# Side-chain changes in a nanobody designed against a Nymphalidae galectin

The target was a galectin from Nymphalidae: MDVNSSRENNEVYGTVLNGQASSAWPESHLQNEIMFRLPRPLNANDEIEISGRMIPNPERLFLNLMTGTNVPDYHNIACQVEASFSVQNIFLRCIENGNKYEEVLDQYPADLFPDSEFKFIIKVRVNGSQILDIDIGESYAGSLELKHNLRDITFLSLSNDITKVDELKFRFA

The starting nanobody, numbered sequentially along its chain, was: QVQLVESGGGLVQVGGSLRLSCVVSGSITDDYSIGWYRQAPGKRREMVADIHFTRKTLYAGSVKGRFTISRDNAKKTSYLQMNNVKPEDTGVYYCRLLYNGIYWGQGTQVTVSS

Structure prediction before any mutation:
Amino acid sequence: MDVNSSRENNEVYGTVLNGQASSAWPESHLQNEIMFRLPRPLNANDEIEISGRMIPNPERLFLNLMTGTNVPDYHNIACQVEASFSVQNIFLRCIENGNKYEEVLDQYPADLFPDSEFKFIIKVRVNGSQILDIDIGESYAGSLELKHNLRDITFLSLSNDITKVDELKFRFA
Amino acid sequence: QVQLVESGGGLVQVGGSLRLSCVVSGSITDDYSIGWYRQAPGKRREMVADIHFTRKTLYAGSVKGRFTISRDNAKKTSYLQMNNVKPEDTGVYYCRLLYNGIYWGQGTQVTVSS
């Protein structure tokens, strides 16, 4: 088990994959993951803010909120945001027991990721359902009704054309 | 029970305008997101516009600058103002509410004629 040695403004613990994702993942596109364990289960009105940098001309970026106890469960990803610069679109997904539930946002990633920088803000809303409201940069990017329980979300990762995470903040309500 | 009632669809000429409305019925508080999706024949349903309860808006790149979404919380209604319509805007437009679940309207046809 690899232990993430990096620390940000809030306590962050997780497993960092050394430059390449495991080939056992059914989504073969996840590479160069930077993984964080959430410091506690998410509750209503919690926020996660993560920002950092990409390579100069990125092709693809993933943000994942994943389930799993000791290691991430790639068949059960509560929230996946994919920015595809090559396809010029953004996808919002849930993966439940290997089944993808996908929304195509018809957004141009260049408008949301200026200067090879990323910033995601994920806000938890609970009102009988468990919902993630997602901002990218200064823009509202969409909302996802969770199929997984908030308490089962244990990992956050960035992957592919990420060079580093500059800041990871948890605002616990 | 929460229900969505769409109106305003129909035939519109290229370059014209059309306004869609979606009324939410039932007992809900204002902390919902509401938006519009569309589906053209042979294509998957795609997001067109969405408005968060904080009034932040989201638009598909293909409609940005031409379409405007708004909401009236007192009437529990979302409006989609469609200006300068194009043939590719043709499709069935669905209202979607995200509240304590996802609710869909039955859809309203918009047809853009040349």

All structures and outcomes described here were computed predictions, not laboratory measurements.

## Polar contacts with target Glu103 and Arg125

The first step, R96S, replaced a CDR3 arginine that formed a salt bridge with target Glu103. The variant was predicted to be a severely compromised binder relative to the parent (the best design so far) and was discarded. It could not be placed reliably on the galectin, probably because serine lacks both the reach and the charge to pair with the glutamate.

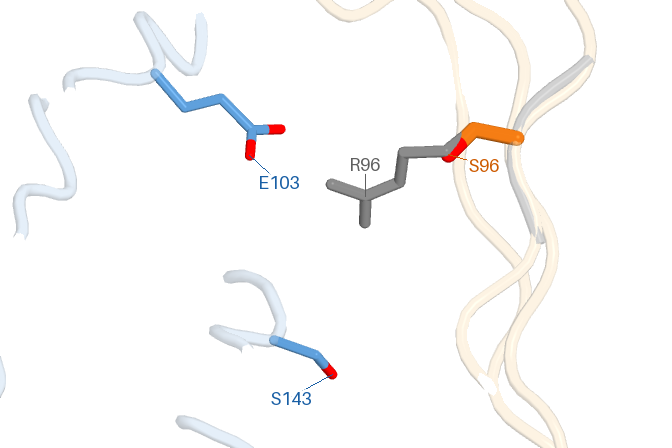
R96S laid onto the parent's pose, with the old side chain in gray, the new one in orange, and target Glu103 and Ser143 in blue. Throughout, dashed lines are the polar contacts of just the one model drawn; the text goes by what most predictions agree on, which may be fewer bonds.

In CDR1, S33Q lengthened a serine that was hydrogen-bonded to target Arg125. The prediction marked this as probably a worse binder, and serine was kept. No dependable binding mode emerged, which suggested that glutamine, although polar, was too long for the site.

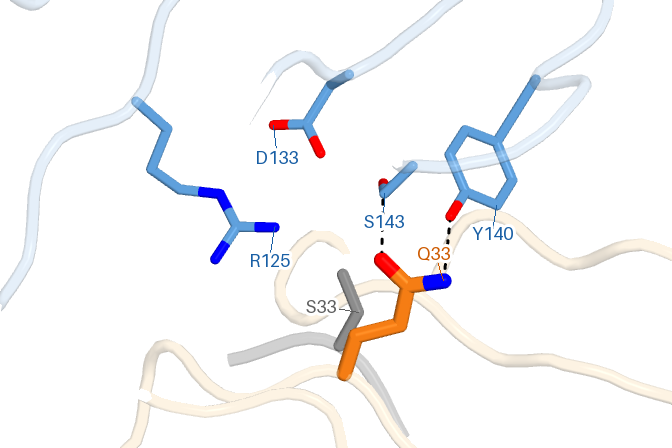
S33Q beside target Arg125, Asp133, Tyr140 and Ser143.

S33I exchanged the same partner of Arg125 for a branched hydrocarbon. Of the two designs, the better predicted binder was by far the parent. The variant's placement was again uncertain. Both replacements may have crowded the site, with isoleucine also offering no polar group to the arginine.

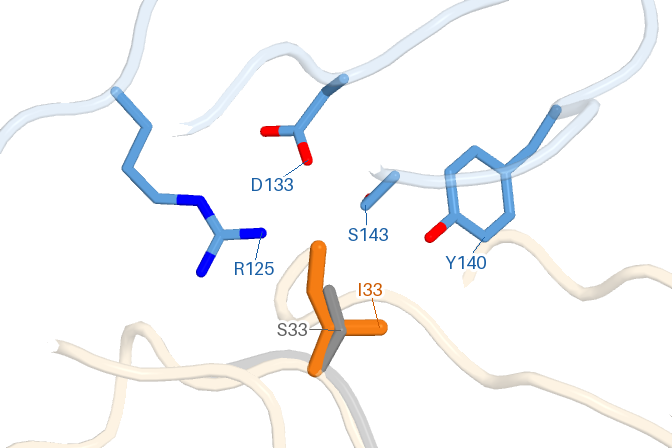
S33I overlaid on the parent's pose, with target Arg125, Asp133, Tyr140 and Ser143.

## The CDR3 tip and the target loop at Asn127

Binder Asn100 rested against target Gly128 and made a backbone hydrogen bond to Ser129. Upon the change N100F, the modelled complex formed much less readily, so the parent stood. The new contacts could not be assigned, but a large aromatic ring plausibly fitted poorly against this small, polar loop.

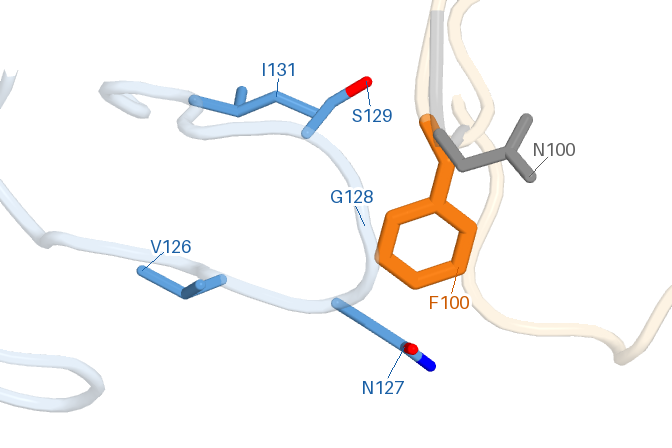
N100F with target Val126, Asn127, Gly128, Ser129 and Ile131.

N100D gave the residue facing Gly128 a negative charge at nearly constant size. Given this change, the model expected improved binding, and the variant became the parent. Asp100 still lay against Gly128, although the bond to Ser129 was lost, as was one between binder Asp31 and target Asn127. The contacts therefore did not explain the gain.

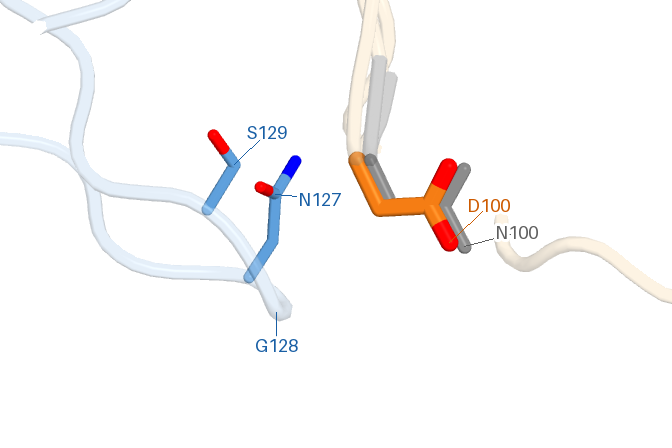
N100D near target Asn127, Gly128 and Ser129, with the earlier binder laid onto the new pose.

Y99H put a smaller ring in place of the tyrosine packed against target Asn127. In the prediction, the variant behaved much like the parent, and it was not adopted. His99 only grazed target Asn127, Ser129 and Ile131, and binder Ser33 lost its hydrogen bond to Arg125. A different ring was apparently tolerable, and the Ser33 bond seemed dispensable here, supporting size as the earlier problem at position 33.

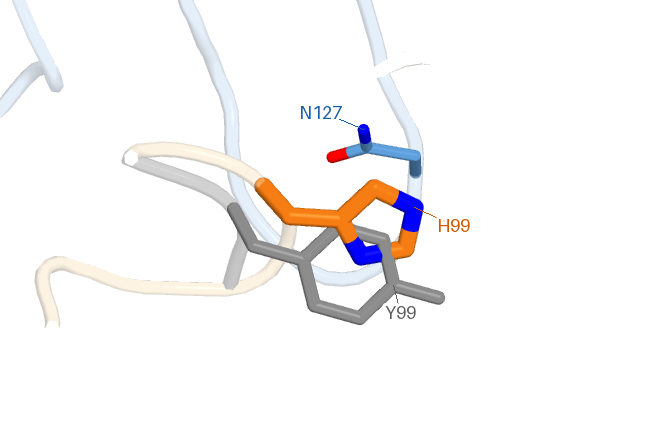
Y99H next to target Asn127.

Y99E instead replaced the ring on Asn127 with a flexible acidic side chain. This was judged a far worse predicted binder, and tyrosine stayed. The model found no reliable arrangement, perhaps because the loop needed a flat surface to lean on, or because a second negative charge beside binder Asp100 was unfavorable.

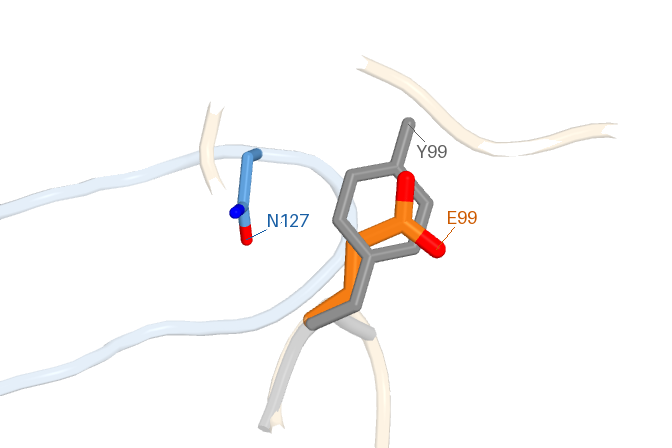
Y99E superimposed on the parent's pose, with target Asn127.

## Strand contacts around target Tyr140 and Glu145

The next step, I102R, altered a CDR3 isoleucine that only brushed target Glu145 in the parent. Between parent and variant, the prediction strongly favored the parent. Arginine might have paired with the glutamate, but no trustworthy complex was obtained, and its length may have outweighed any attraction.

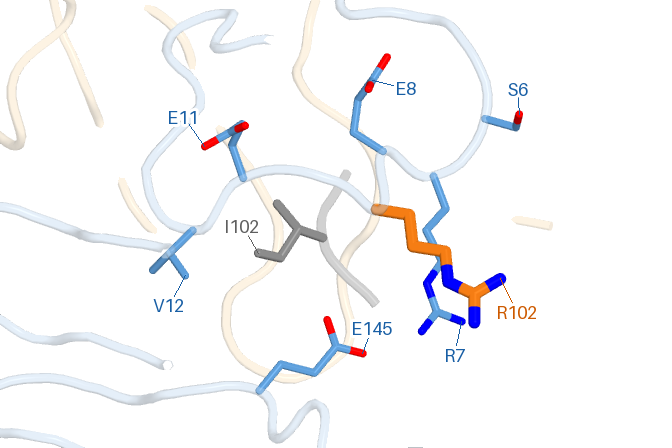
I102R laid onto the parent's pose, among target Ser6, Arg7, Glu8, Glu11, Val12 and Glu145.

In CDR2, T57P replaced a threonine in marginal contact with target Tyr140. With proline present, the complex was predicted to form far less readily, and the change was dropped. Its geometry remained unresolved. Since little direct contact was at stake, proline's rigid ring and missing amide hydrogen may have distorted the backbone carrying binder Lys56 and Leu58, which both touched Tyr140.

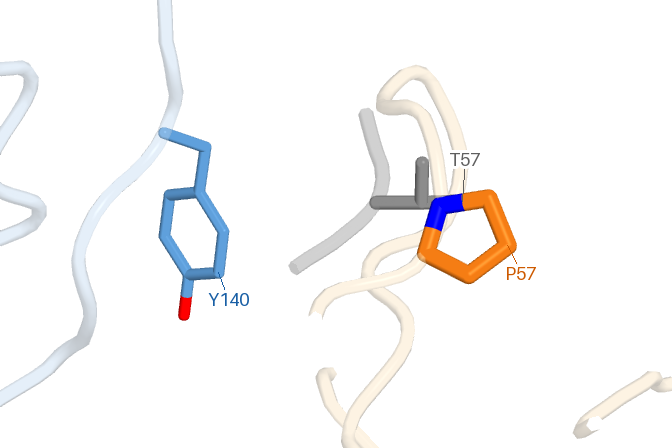
T57P beside target Tyr140.

Binder His52 was hydrogen-bonded to target Asp133 and packed against both Asp133 and Tyr140. Given H52M, the expected binding was greatly diminished, and histidine was retained. The variant had no well-defined position on the target, consistent with methionine supplying neither a ring nor a side-chain hydrogen-bond donor.

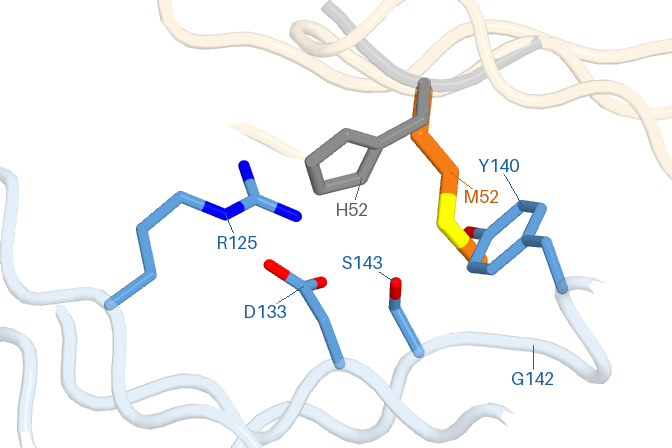
H52M overlaid on the parent's pose, with target Arg125, Asp133, Tyr140, Gly142 and Ser143.

I102T introduced a small polar residue where isoleucine had scarcely reached target Glu145. The variant behaved as an improved binder in the model and became the parent, carrying N100D/I102T. Thr102 made two hydrogen bonds to Glu145, one through the backbone. The nanobody also shifted: Asp31 regained its bond to target Asn127, Gly61 and Ser62 added backbone bonds to target Asp106, and Glu46 no longer sat near that like charge. A short hydroxyl-bearing side chain probably suited Glu145 better than isoleucine or arginine, though the shift may have contributed.

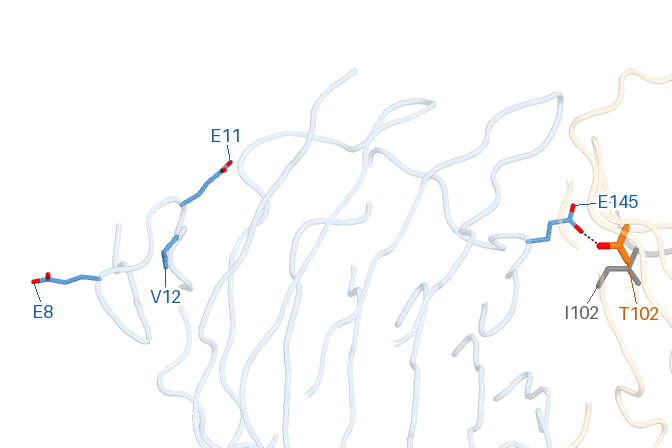
I102T with target Glu8, Glu11, Val12 and Glu145.

G101T added a side chain to the adjacent glycine, which lightly touched target Ser129 and Glu145. The computed verdict was a much worse binder, so glycine remained. Thr101 hydrogen-bonded to Glu145, and binder Asp100 gained a backbone bond to Ser129, but Asp100 left target Gly128 and binder Ser33 lost its bond to Arg125. Glycine's small size or backbone freedom may have been worth more than the added bonds.

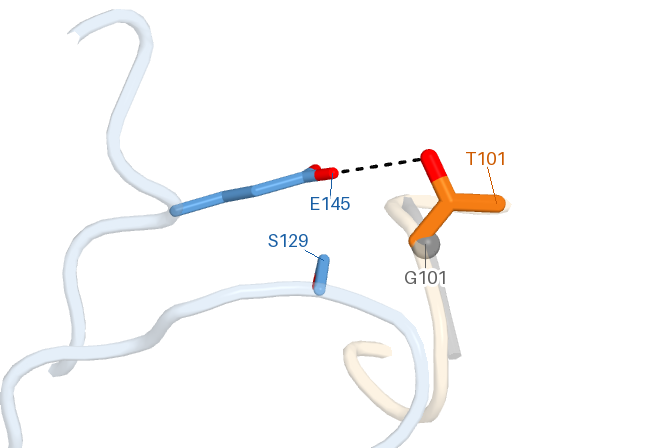
G101T near target Ser129 and Glu145, with the earlier binder laid onto the new pose.

L58A trimmed a CDR2 leucine that lay against target Gln107, Tyr140 and Ala141. Of the pair, the better predicted binder was the variant, and L58A joined the changes carried forward. Ala58 still contacted Tyr140 and Ala141 but not Gln107. Binder Met47 gained a backbone-to-backbone hydrogen bond with target Val104, while binder Asp31, Tyr59 and Ser62 lost backbone bonds to Arg125, Gln107 and Asp106, respectively. Removing bulk possibly let the framework settle against the target strand.

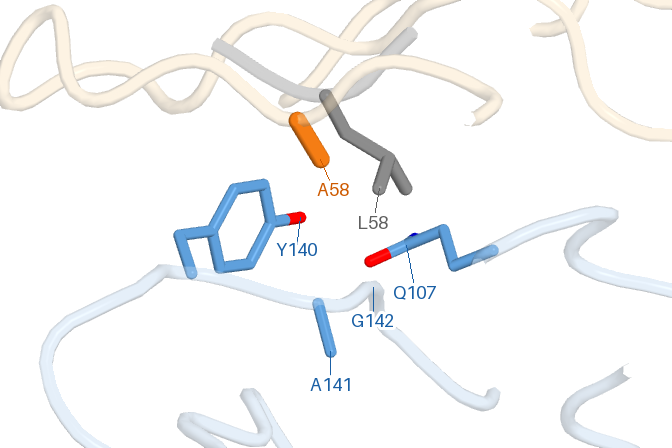
L58A among target Gln107, Tyr140, Ala141 and Gly142.

H52Y enlarged the ring that engaged target Asp133 and Tyr140. Upon this change, the computed complex formed far less readily, and the parent was kept. The nanobody adopted a different pose, with Tyr52 against the target's Asn99, Lys100 and Tyr101. Together with H52M, this suggested that the original site required a compact hydrogen-bonding ring.

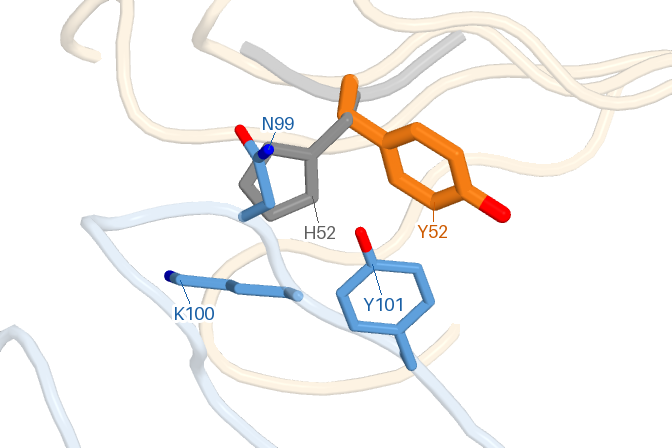
H52Y with target Asn99, Lys100 and Tyr101, the earlier binder being laid onto the new pose.

## CDR3 contacts with target Asn127 and Glu103

Y99E was then applied to the N100D/I102T/L58A parent, in which Tyr99 still leaned on target Asn127. The model expected sharply diminished binding, and the change was rejected. As before, no credible placement was found, implying that the intervening changes had not made this position receptive to glutamate.

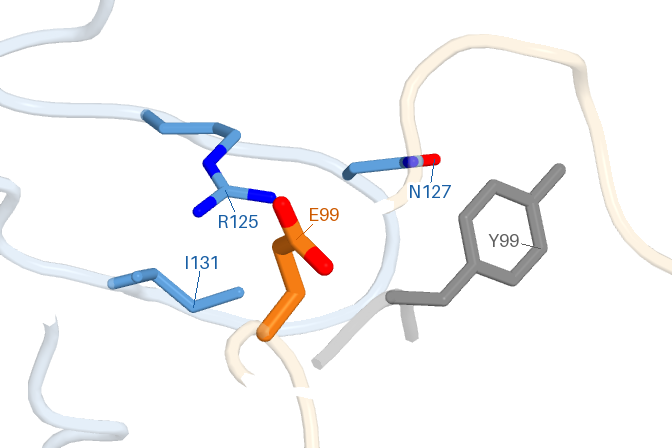
Y99E laid onto the parent's pose, with target Arg125, Asn127 and Ile131.

R96Y substituted a large neutral ring for the arginine paired with target Glu103. The variant was modelled as a badly compromised binder and was set aside. Its contacts could not be established. Because neither a small nor a large hydroxyl-bearing residue could replace arginine, the salt bridge was probably what mattered.

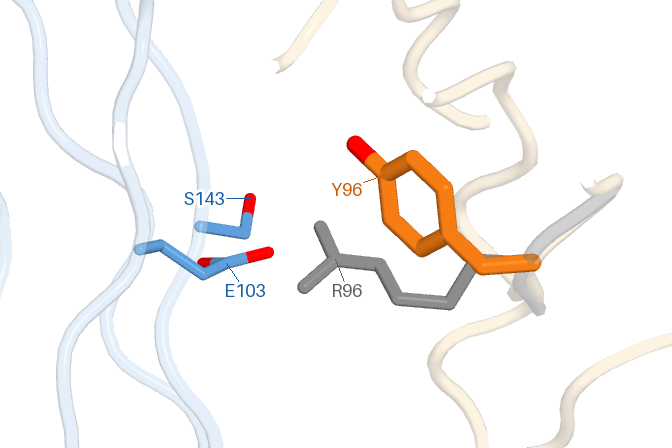
R96Y superimposed on the parent's pose, with target Glu103 and Ser143.

## The interface as a whole

The best design, L58A/N100D/I102T, was predicted to bind far better than the starting nanobody, through a confidently modelled interface. Its sequence was: QVQLVESGGGLVQVGGSLRLSCVVSGSITDDYSIGWYRQAPGKRREMVADIHFTRKTAYAGSVKGRFTISRDNAKKTSYLQMNNVKPEDTGVYYCRLLYDGTYWGQGTQVTVSS

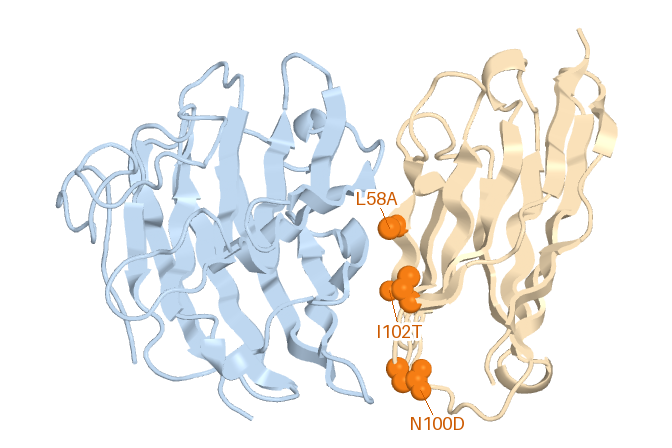
The final complex, with the target in pale blue, the binder in pale orange, and the side chains changed by L58A/N100D/I102T as orange spheres.

The predictions favored a binder that met the galectin's acidic strand residues with well-fitted partners: arginine at position 96 for Glu103, histidine at 52 for Asp133, and threonine at 102 for Glu145. They also favored small residues at positions 33 (serine), 58 (alanine) and 101 (glycine), while the target loop at Asn127 was best matched by a ring at 99 and aspartate at 100. Other contacts were present but untested, including salt bridges from binder Arg44 and Lys56 to target Glu102 and Asp135, and hydrogen bonds from binder Tyr37 and Asp50 to target Glu103 and Tyr140.

The predictions disfavored removing the charge at binder position 96, exchanging His52 for methionine or tyrosine, placing glutamate at 99 or proline at 57, and adding bulk at 33, 100, 101 or 102. Every change that improved predicted binding left the side chain about the same size or smaller.